Reshaping a nanobody against a Pseudoalteromonas glutaredoxin

The target was a glutaredoxin from Pseudoalteromonas, a member of a family of small thiol redox proteins. The site lay mainly along a helical face running from target H13 to C24, with the acidic E16 and E17 followed by the hydrophobic L19, L21 and L23 around a small S20. Beside it were the target's E28 and strands bearing Y8 and H33.

Target sequence: MVKVALYYTPGCHLCEEALSLALCCVRESDILHQDILESEALVEKFQTSIPVLKSITTGKLLYWPFTQQQIQELVQEDGFNKNS

The binder was a nanobody of 120 residues, numbered here sequentially along the chain and not by an antibody scheme.

Starting sequence: QVQLQESGGGLVQAGGSLRLSCAASGSVSSLLMRGWYRQAPGKQRELLASILRYGTIVYADSVKDRFTISRDNAKNTVYLQINSLKPEDTAVYYCNSIEWKGGSTLEDYWGQGTQVTVSS

Folding the sequences together gives this model.
Amino acid sequence: MVKVALYYTPGCHLCEEALSLALCCVRESDILHQDILESEALVEKFQTSIPVLKSITTGKLLYWPFTQQQIQELVQEDGFNKNS
Amino acid sequence: QVQLQESGGGLVQAGGSLRLSCAASGSVSSLLMRGWYRQAPGKQRELLASILRYGTIVYADSVKDRFTISRDNAKNTVYLQINSLKPEDTAVYYCNSIEWKGGSTLEDYWGQGTQVTVSS
């Protein structure tokens, strides 16, 4: 079940860092990857602030920079173990 | 693509140390992150440490005072120094790397694992 959305664009180095931090906190299948270029509304909202993480459950946003700890708080503790 | 090979495990007395190595070969320049996991019998695999492509290091709280991850980019090798070992650290230690191929496509690479056994 998806827990967070990552808003990104291809070629974004900070987005790579954000994805890597998220993968330390949740499984790959818990992350929705949303390329903001697929939507004019997303570009308007996020074009100057990517990467952004959004909780699917609460809608809360984290703007870069953010830490592993902030991501853990965003998704609620479920006894995280990274799986591939 | 990418092949990972762990080494450095073995039998050690409690309080001892080991240095684990993970050599990578193949298309290593595009790896997003490189990390270490362990799995004890009957337990889930747990993340211990990860070093991200741009240098950020992440540790599990349970090991952050005793374990140190480092890398040697010239040798495409990641190390895990494991100090003050306890019997509960007994597990198979795996290295892992992740490649982001775009969109939702991630590819995981795993080594075969190296056994660490800590006797009391």

Every structure here was predicted, and every verdict on binding was drawn from those predictions with no measurement behind it. In the starting model, the binder's CDR1 and CDR2 lay against the helical face while CDR3 reached across to the strands. Each trial was made on the running best and compared with it, beginning with this design.

Trial 1 made the replacement V58→I in CDR2, and predicted binding was reduced. The valine had rested against target C24. With isoleucine the complex could not be placed reliably, so there were no new contacts to read, though the extra carbon may have crowded the helix.

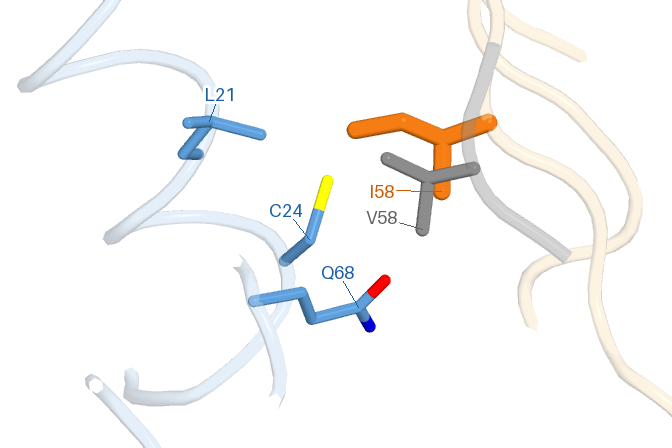
The binder's V58→I replacement near target L21, C24 and Q68, with the old side chain gray, the new one orange and target residues blue. Throughout, dashed lines are the polar contacts of just the one model drawn; the text counts only contacts that most of the models share.

In trial 2, L106→F in CDR3 reduced predicted binding. The leucine had lain against target L23 and E28, and the phenylalanine variant gave no trustworthy arrangement. A rigid, flat ring may have fitted poorly where a branched aliphatic chain had sat.

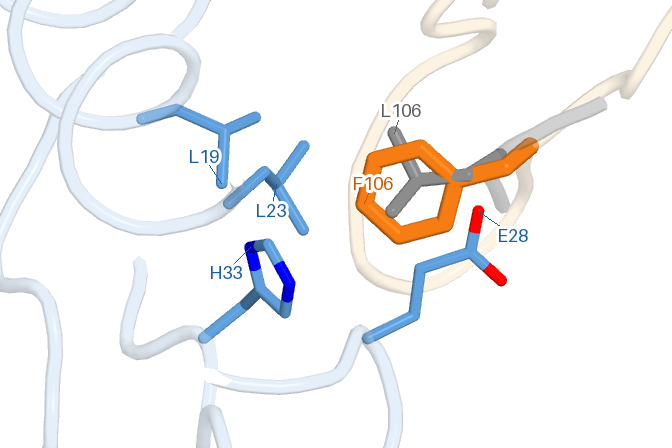
L106→F in the binder, with target L19, L23, E28 and H33.

Predicted binding was reduced by G103→S, the CDR3 replacement of trial 3. The glycine had made a backbone hydrogen bond to target H33, and with serine the docking became uncertain. Glycine allows backbone angles that other residues resist, and the loop may have needed that freedom.

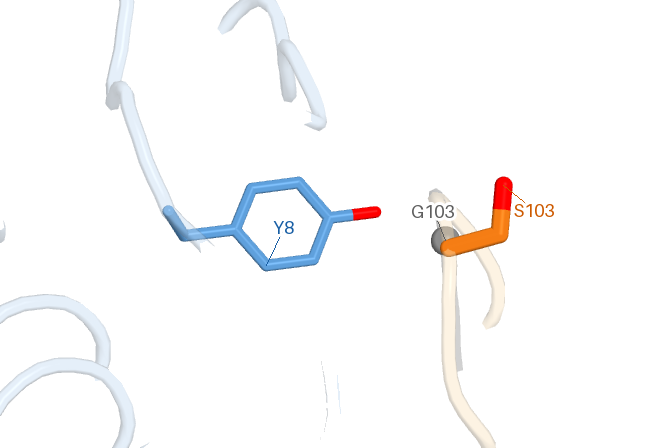
G103→S in the binder, beside target Y8.

Trial 4 tried D108→S in CDR3, which improved predicted binding. The aspartate had held its negative charge close to target E28, whereas the neutral serine only grazed that residue. Since little contact was added, the likely benefit was relief of repulsion between the carboxylates. This became the running best.

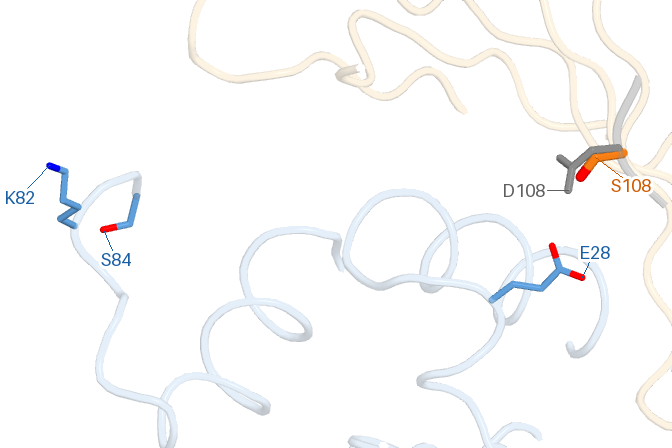
D108→S in the binder, with target E28, K82 and S84.

Trial 5 returned to L106→F, now alongside S108, and predicted binding was greatly reduced. In this background the leucine touched target H33 as well as L23 and E28. Phenylalanine again left the complex without a dependable placement, so removing the nearby charge had not made the ring acceptable.

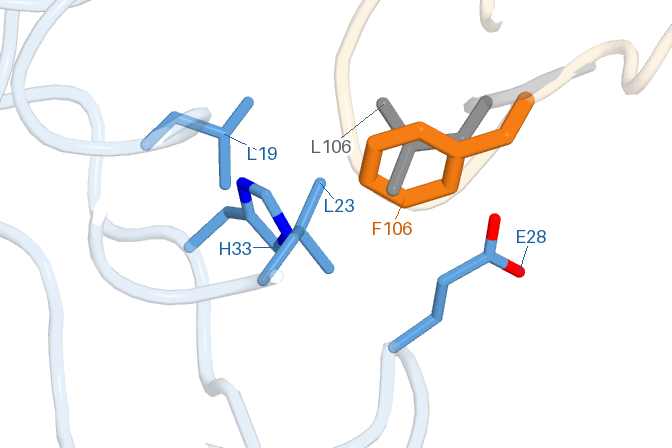
L106→F in the binder carrying S108, with target L19, L23, E28 and H33.

With R53→Y in CDR2, trial 6 reduced predicted binding. The arginine had formed a salt bridge with target E16, and the tyrosine variant could not be docked with any certainty. Tyrosine can donate a hydrogen bond but has no positive charge to offer a glutamate, which plausibly accounted for the loss.

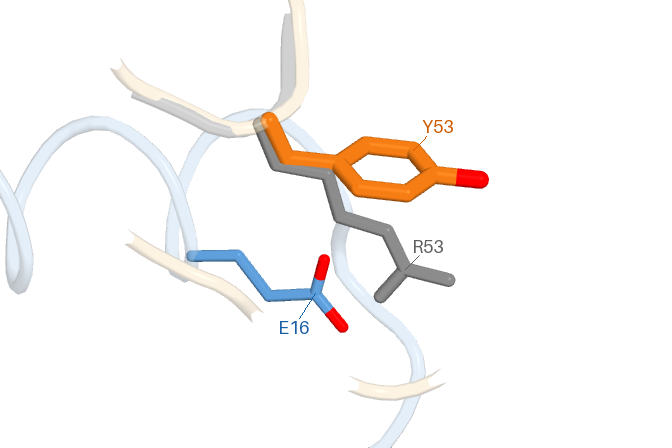
R53→Y near target E16, with the variant laid onto the earlier design's pose.

Trial 7 introduced S50→H in CDR2, and predicted binding was greatly improved. The serine had only brushed target C24. Histidine reached the helix, hydrogen-bonding to target S20 and laying its ring against S20 and L23.

The binder also shifted on the target. Its M33 traded target L23 for L19, its L52 traded S20 for E16, its framework L47 picked up L23, and its L32 let go of L19. The larger side chain probably filled space that serine had left empty, although its own contribution could not be separated from this reseating. H50 joined S108 in the running best.

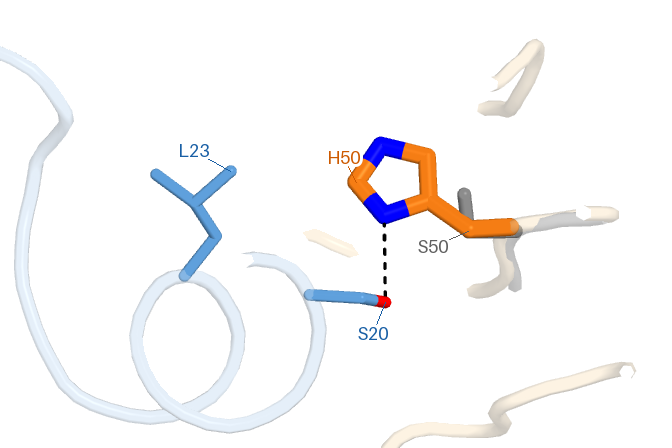
S50→H with target S20 and L23, the old binder laid onto the new pose.

In trial 8, R53→L greatly reduced predicted binding. The salt bridge to target E16 disappeared, and the leucine found no lasting partner on the target. With both an aromatic and an aliphatic substitute faring poorly, the arginine's charge and reach seemed to be what mattered.

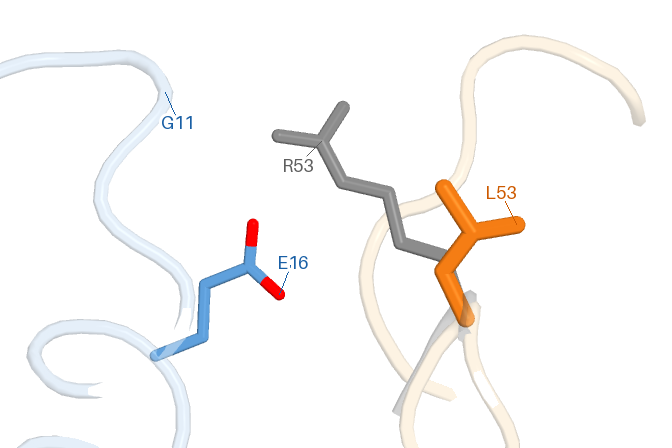
R53→L in the binder, with target G11 and E16.

Trial 9 made the replacement L52→I in CDR2, and predicted binding was greatly reduced. Both isomers lay against target E16 and E17, so the contacts did not explain the result. Isoleucine branches closer to the backbone and may have fitted less comfortably, but that was only conjecture.

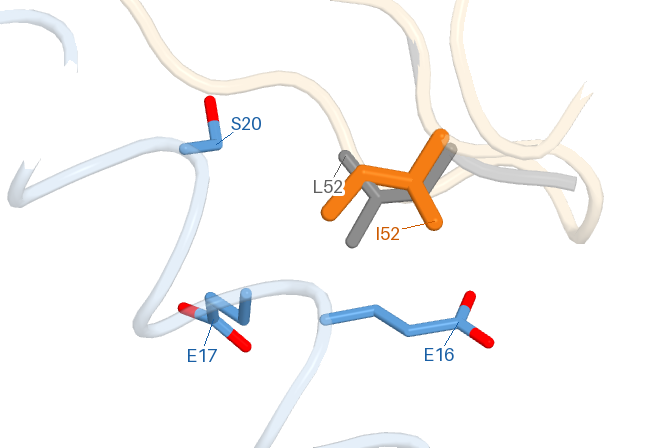
L52→I in the binder, with target E16, E17 and S20.

H50→F, in trial 10, left predicted binding essentially unchanged. The histidine's hydrogen bond to target S20 and its contact with L23 were lost, and phenylalanine settled against C24 in a shifted pose. Binder L32 gained target L19 and S20, and M33 moved from L19 back to L23, while L47 lost L23 and L52 lost E16. That a ring with no hydrogen-bonding group did about as well suggested that bulk mattered more here than the bond itself. The running best kept histidine.

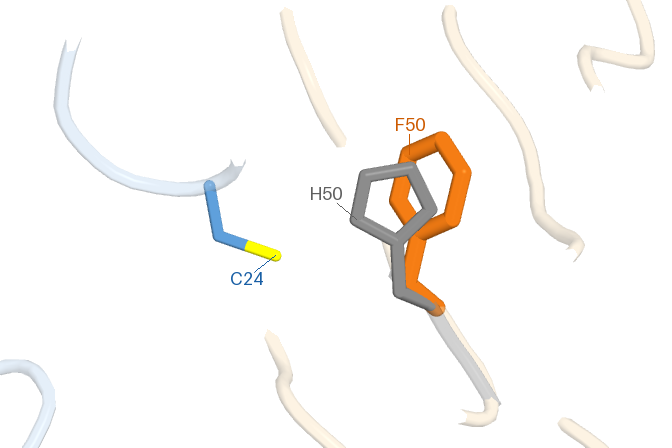
H50→F with target C24, the old binder laid onto the new pose.

Trial 11 tested L52→R, which greatly reduced predicted binding. The leucine had sat against target E16 and E17, and with arginine no credible binding geometry emerged. A positive charge might seem to suit those glutamates, but this position probably called for a close steric fit that the long, charged chain could not provide.

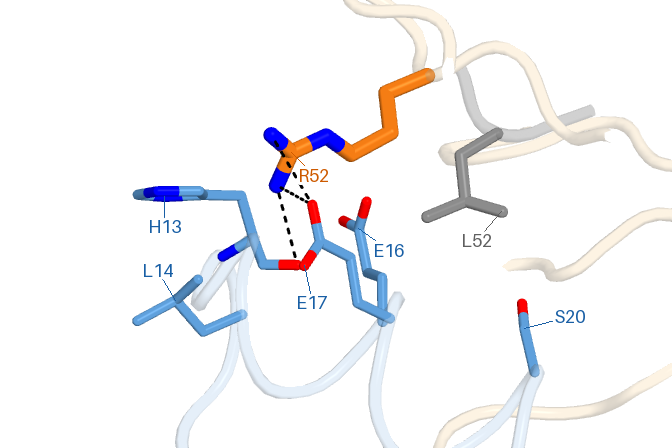
L52→R in the binder, with target H13, L14, E16, E17 and S20.

Predicted binding was greatly reduced by L52→F in trial 12. The ring kept target E16, gave up E17 and reached L19 and S20 as the pose moved. Binder M33 lost target L19 and S20, and L47 lost L23. New contacts from binder Y54 to target E16, and from I98 and S108 to E28, evidently did not compensate. Taken with isoleucine and arginine, this pointed to a position that depended on leucine's particular shape.

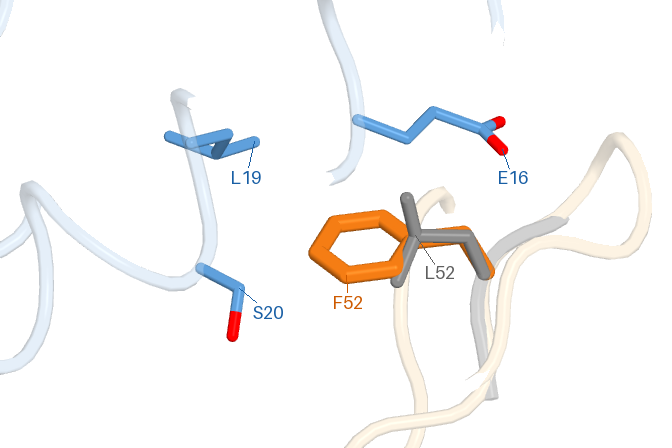
L52→F with target E16, L19 and S20, the old binder laid onto the new pose.

In trial 13, G102→P in CDR3 improved predicted binding. The glycine had made only glancing contact with target Y8, and proline had no persistent contact at all. Nearby, however, binder S104 gained a hydrogen bond to the backbone of target D35. Proline restricts the backbone, so it may have acted indirectly by holding the loop in a useful shape. P102 was carried forward with H50 and S108.

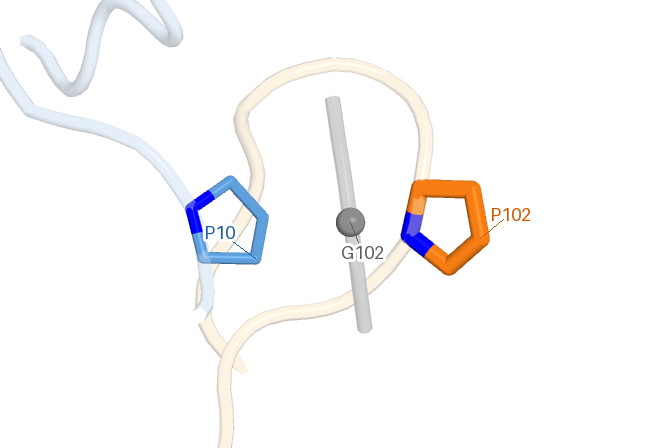
G102→P in the binder, beside target P10.

Trial 14 made the neighbouring replacement S104→G and reduced predicted binding. The serine had hydrogen-bonded to the backbone of target D35, and to E38 through both its hydroxyl and its own backbone. Glycine made a backbone hydrogen bond to target Y8 instead. Farther away, binder H50 lost target L23 and framework A60 lost C24. The hydroxyl had probably helped to anchor the loop, and glycine's flexibility may have added to the cost.

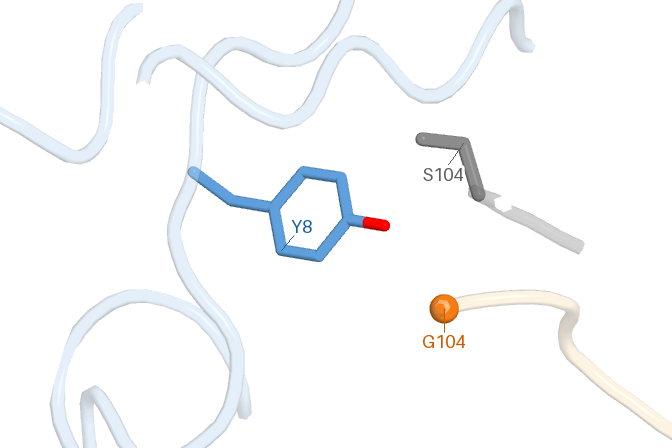
S104→G with target Y8, the old binder laid onto the new pose.

With L106→R in trial 15, predicted binding was greatly reduced. The leucine had lain against target E28 and H33. Arginine looked well engaged, forming a salt bridge with E28, hydrogen-bonding to its backbone, and both touching and hydrogen-bonding to H33. Yet binder H50 lost target L23 and A60 lost C24. Accommodating the longer chain may have eased the binder off the helix, and exposed polar bonds often gain little over bonds to water. As with phenylalanine, a larger residue did worse than leucine.

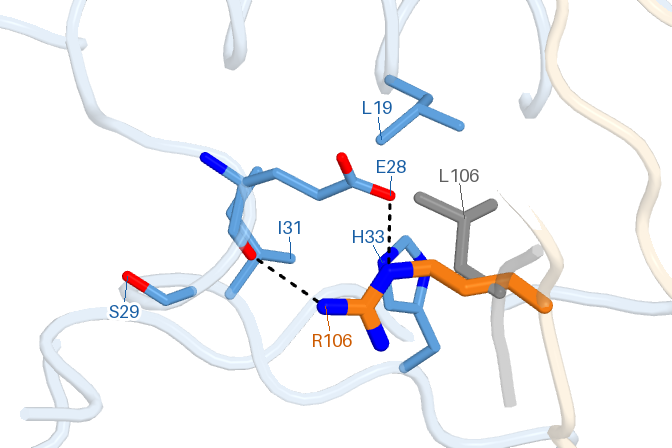
L106→R in the binder, with target L19, E28, S29, I31 and H33.

Trial 16 tried Y54→V in CDR2, and predicted binding was about the same. The tyrosine had touched and hydrogen-bonded to target H13. Valine kept the touch without the bond, and binder T56 lost its contact with target E17. Neither the ring nor its hydroxyl appeared essential, but the running best retained tyrosine.

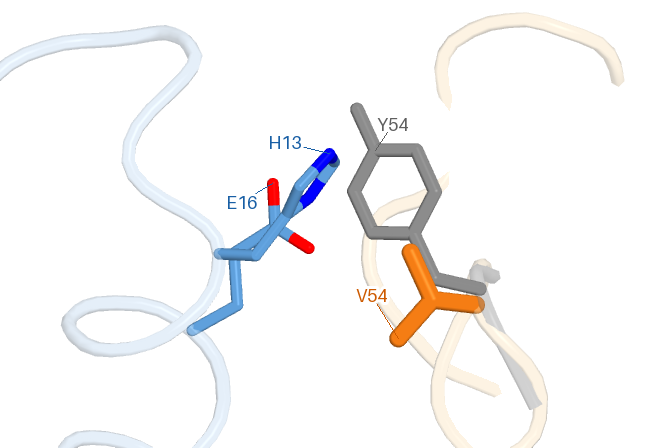
Y54→V in the binder, with target H13 and E16.

The best design overall carried S50→H, G102→P and D108→S. Its predicted binding was greatly improved over the start, and its interface was modelled with confidence.

Final sequence: QVQLQESGGGLVQAGGSLRLSCAASGSVSSLLMRGWYRQAPGKQRELLAHILRYGTIVYADSVKDRFTISRDNAKNTVYLQINSLKPEDTAVYYCNSIEWKPGSTLESYWGQGTQVTVSS

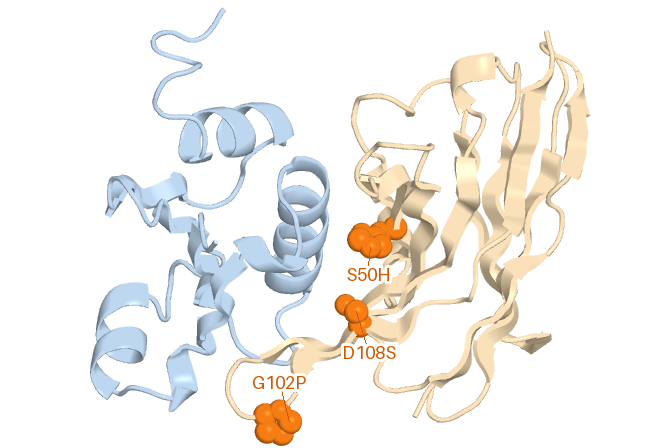
The whole final complex, with the target pale blue, the binder pale orange and the side chains that differ from the start as orange spheres.

The predictions favored a binder that covered the target's helical face closely. On the binder, that meant a ring at position 50, either histidine or phenylalanine, leucine at 52 against target E16 and E17, and arginine at 53 to pair with E16. Valine was preferred to isoleucine at 58, while 54 accepted tyrosine or valine against target H13. Binder L32, M33, L47, A60 and W100 supplied further nonpolar contact, and Y59 and D61 hydrogen-bonded to target Q68, though none of these was varied.

In CDR3, the predictions favored proline at 102, serine at 104 toward target D35 and E38, leucine at 106, and neutral serine at 108, which hydrogen-bonded to target E28 in the final model. Glycine was preferred at 103 in the one comparison made. They weighed against an acid facing target E28, loss of the positive charge at binder 53, and larger or differently branched side chains at 52 and 106, even arginines placed beside the target's glutamates.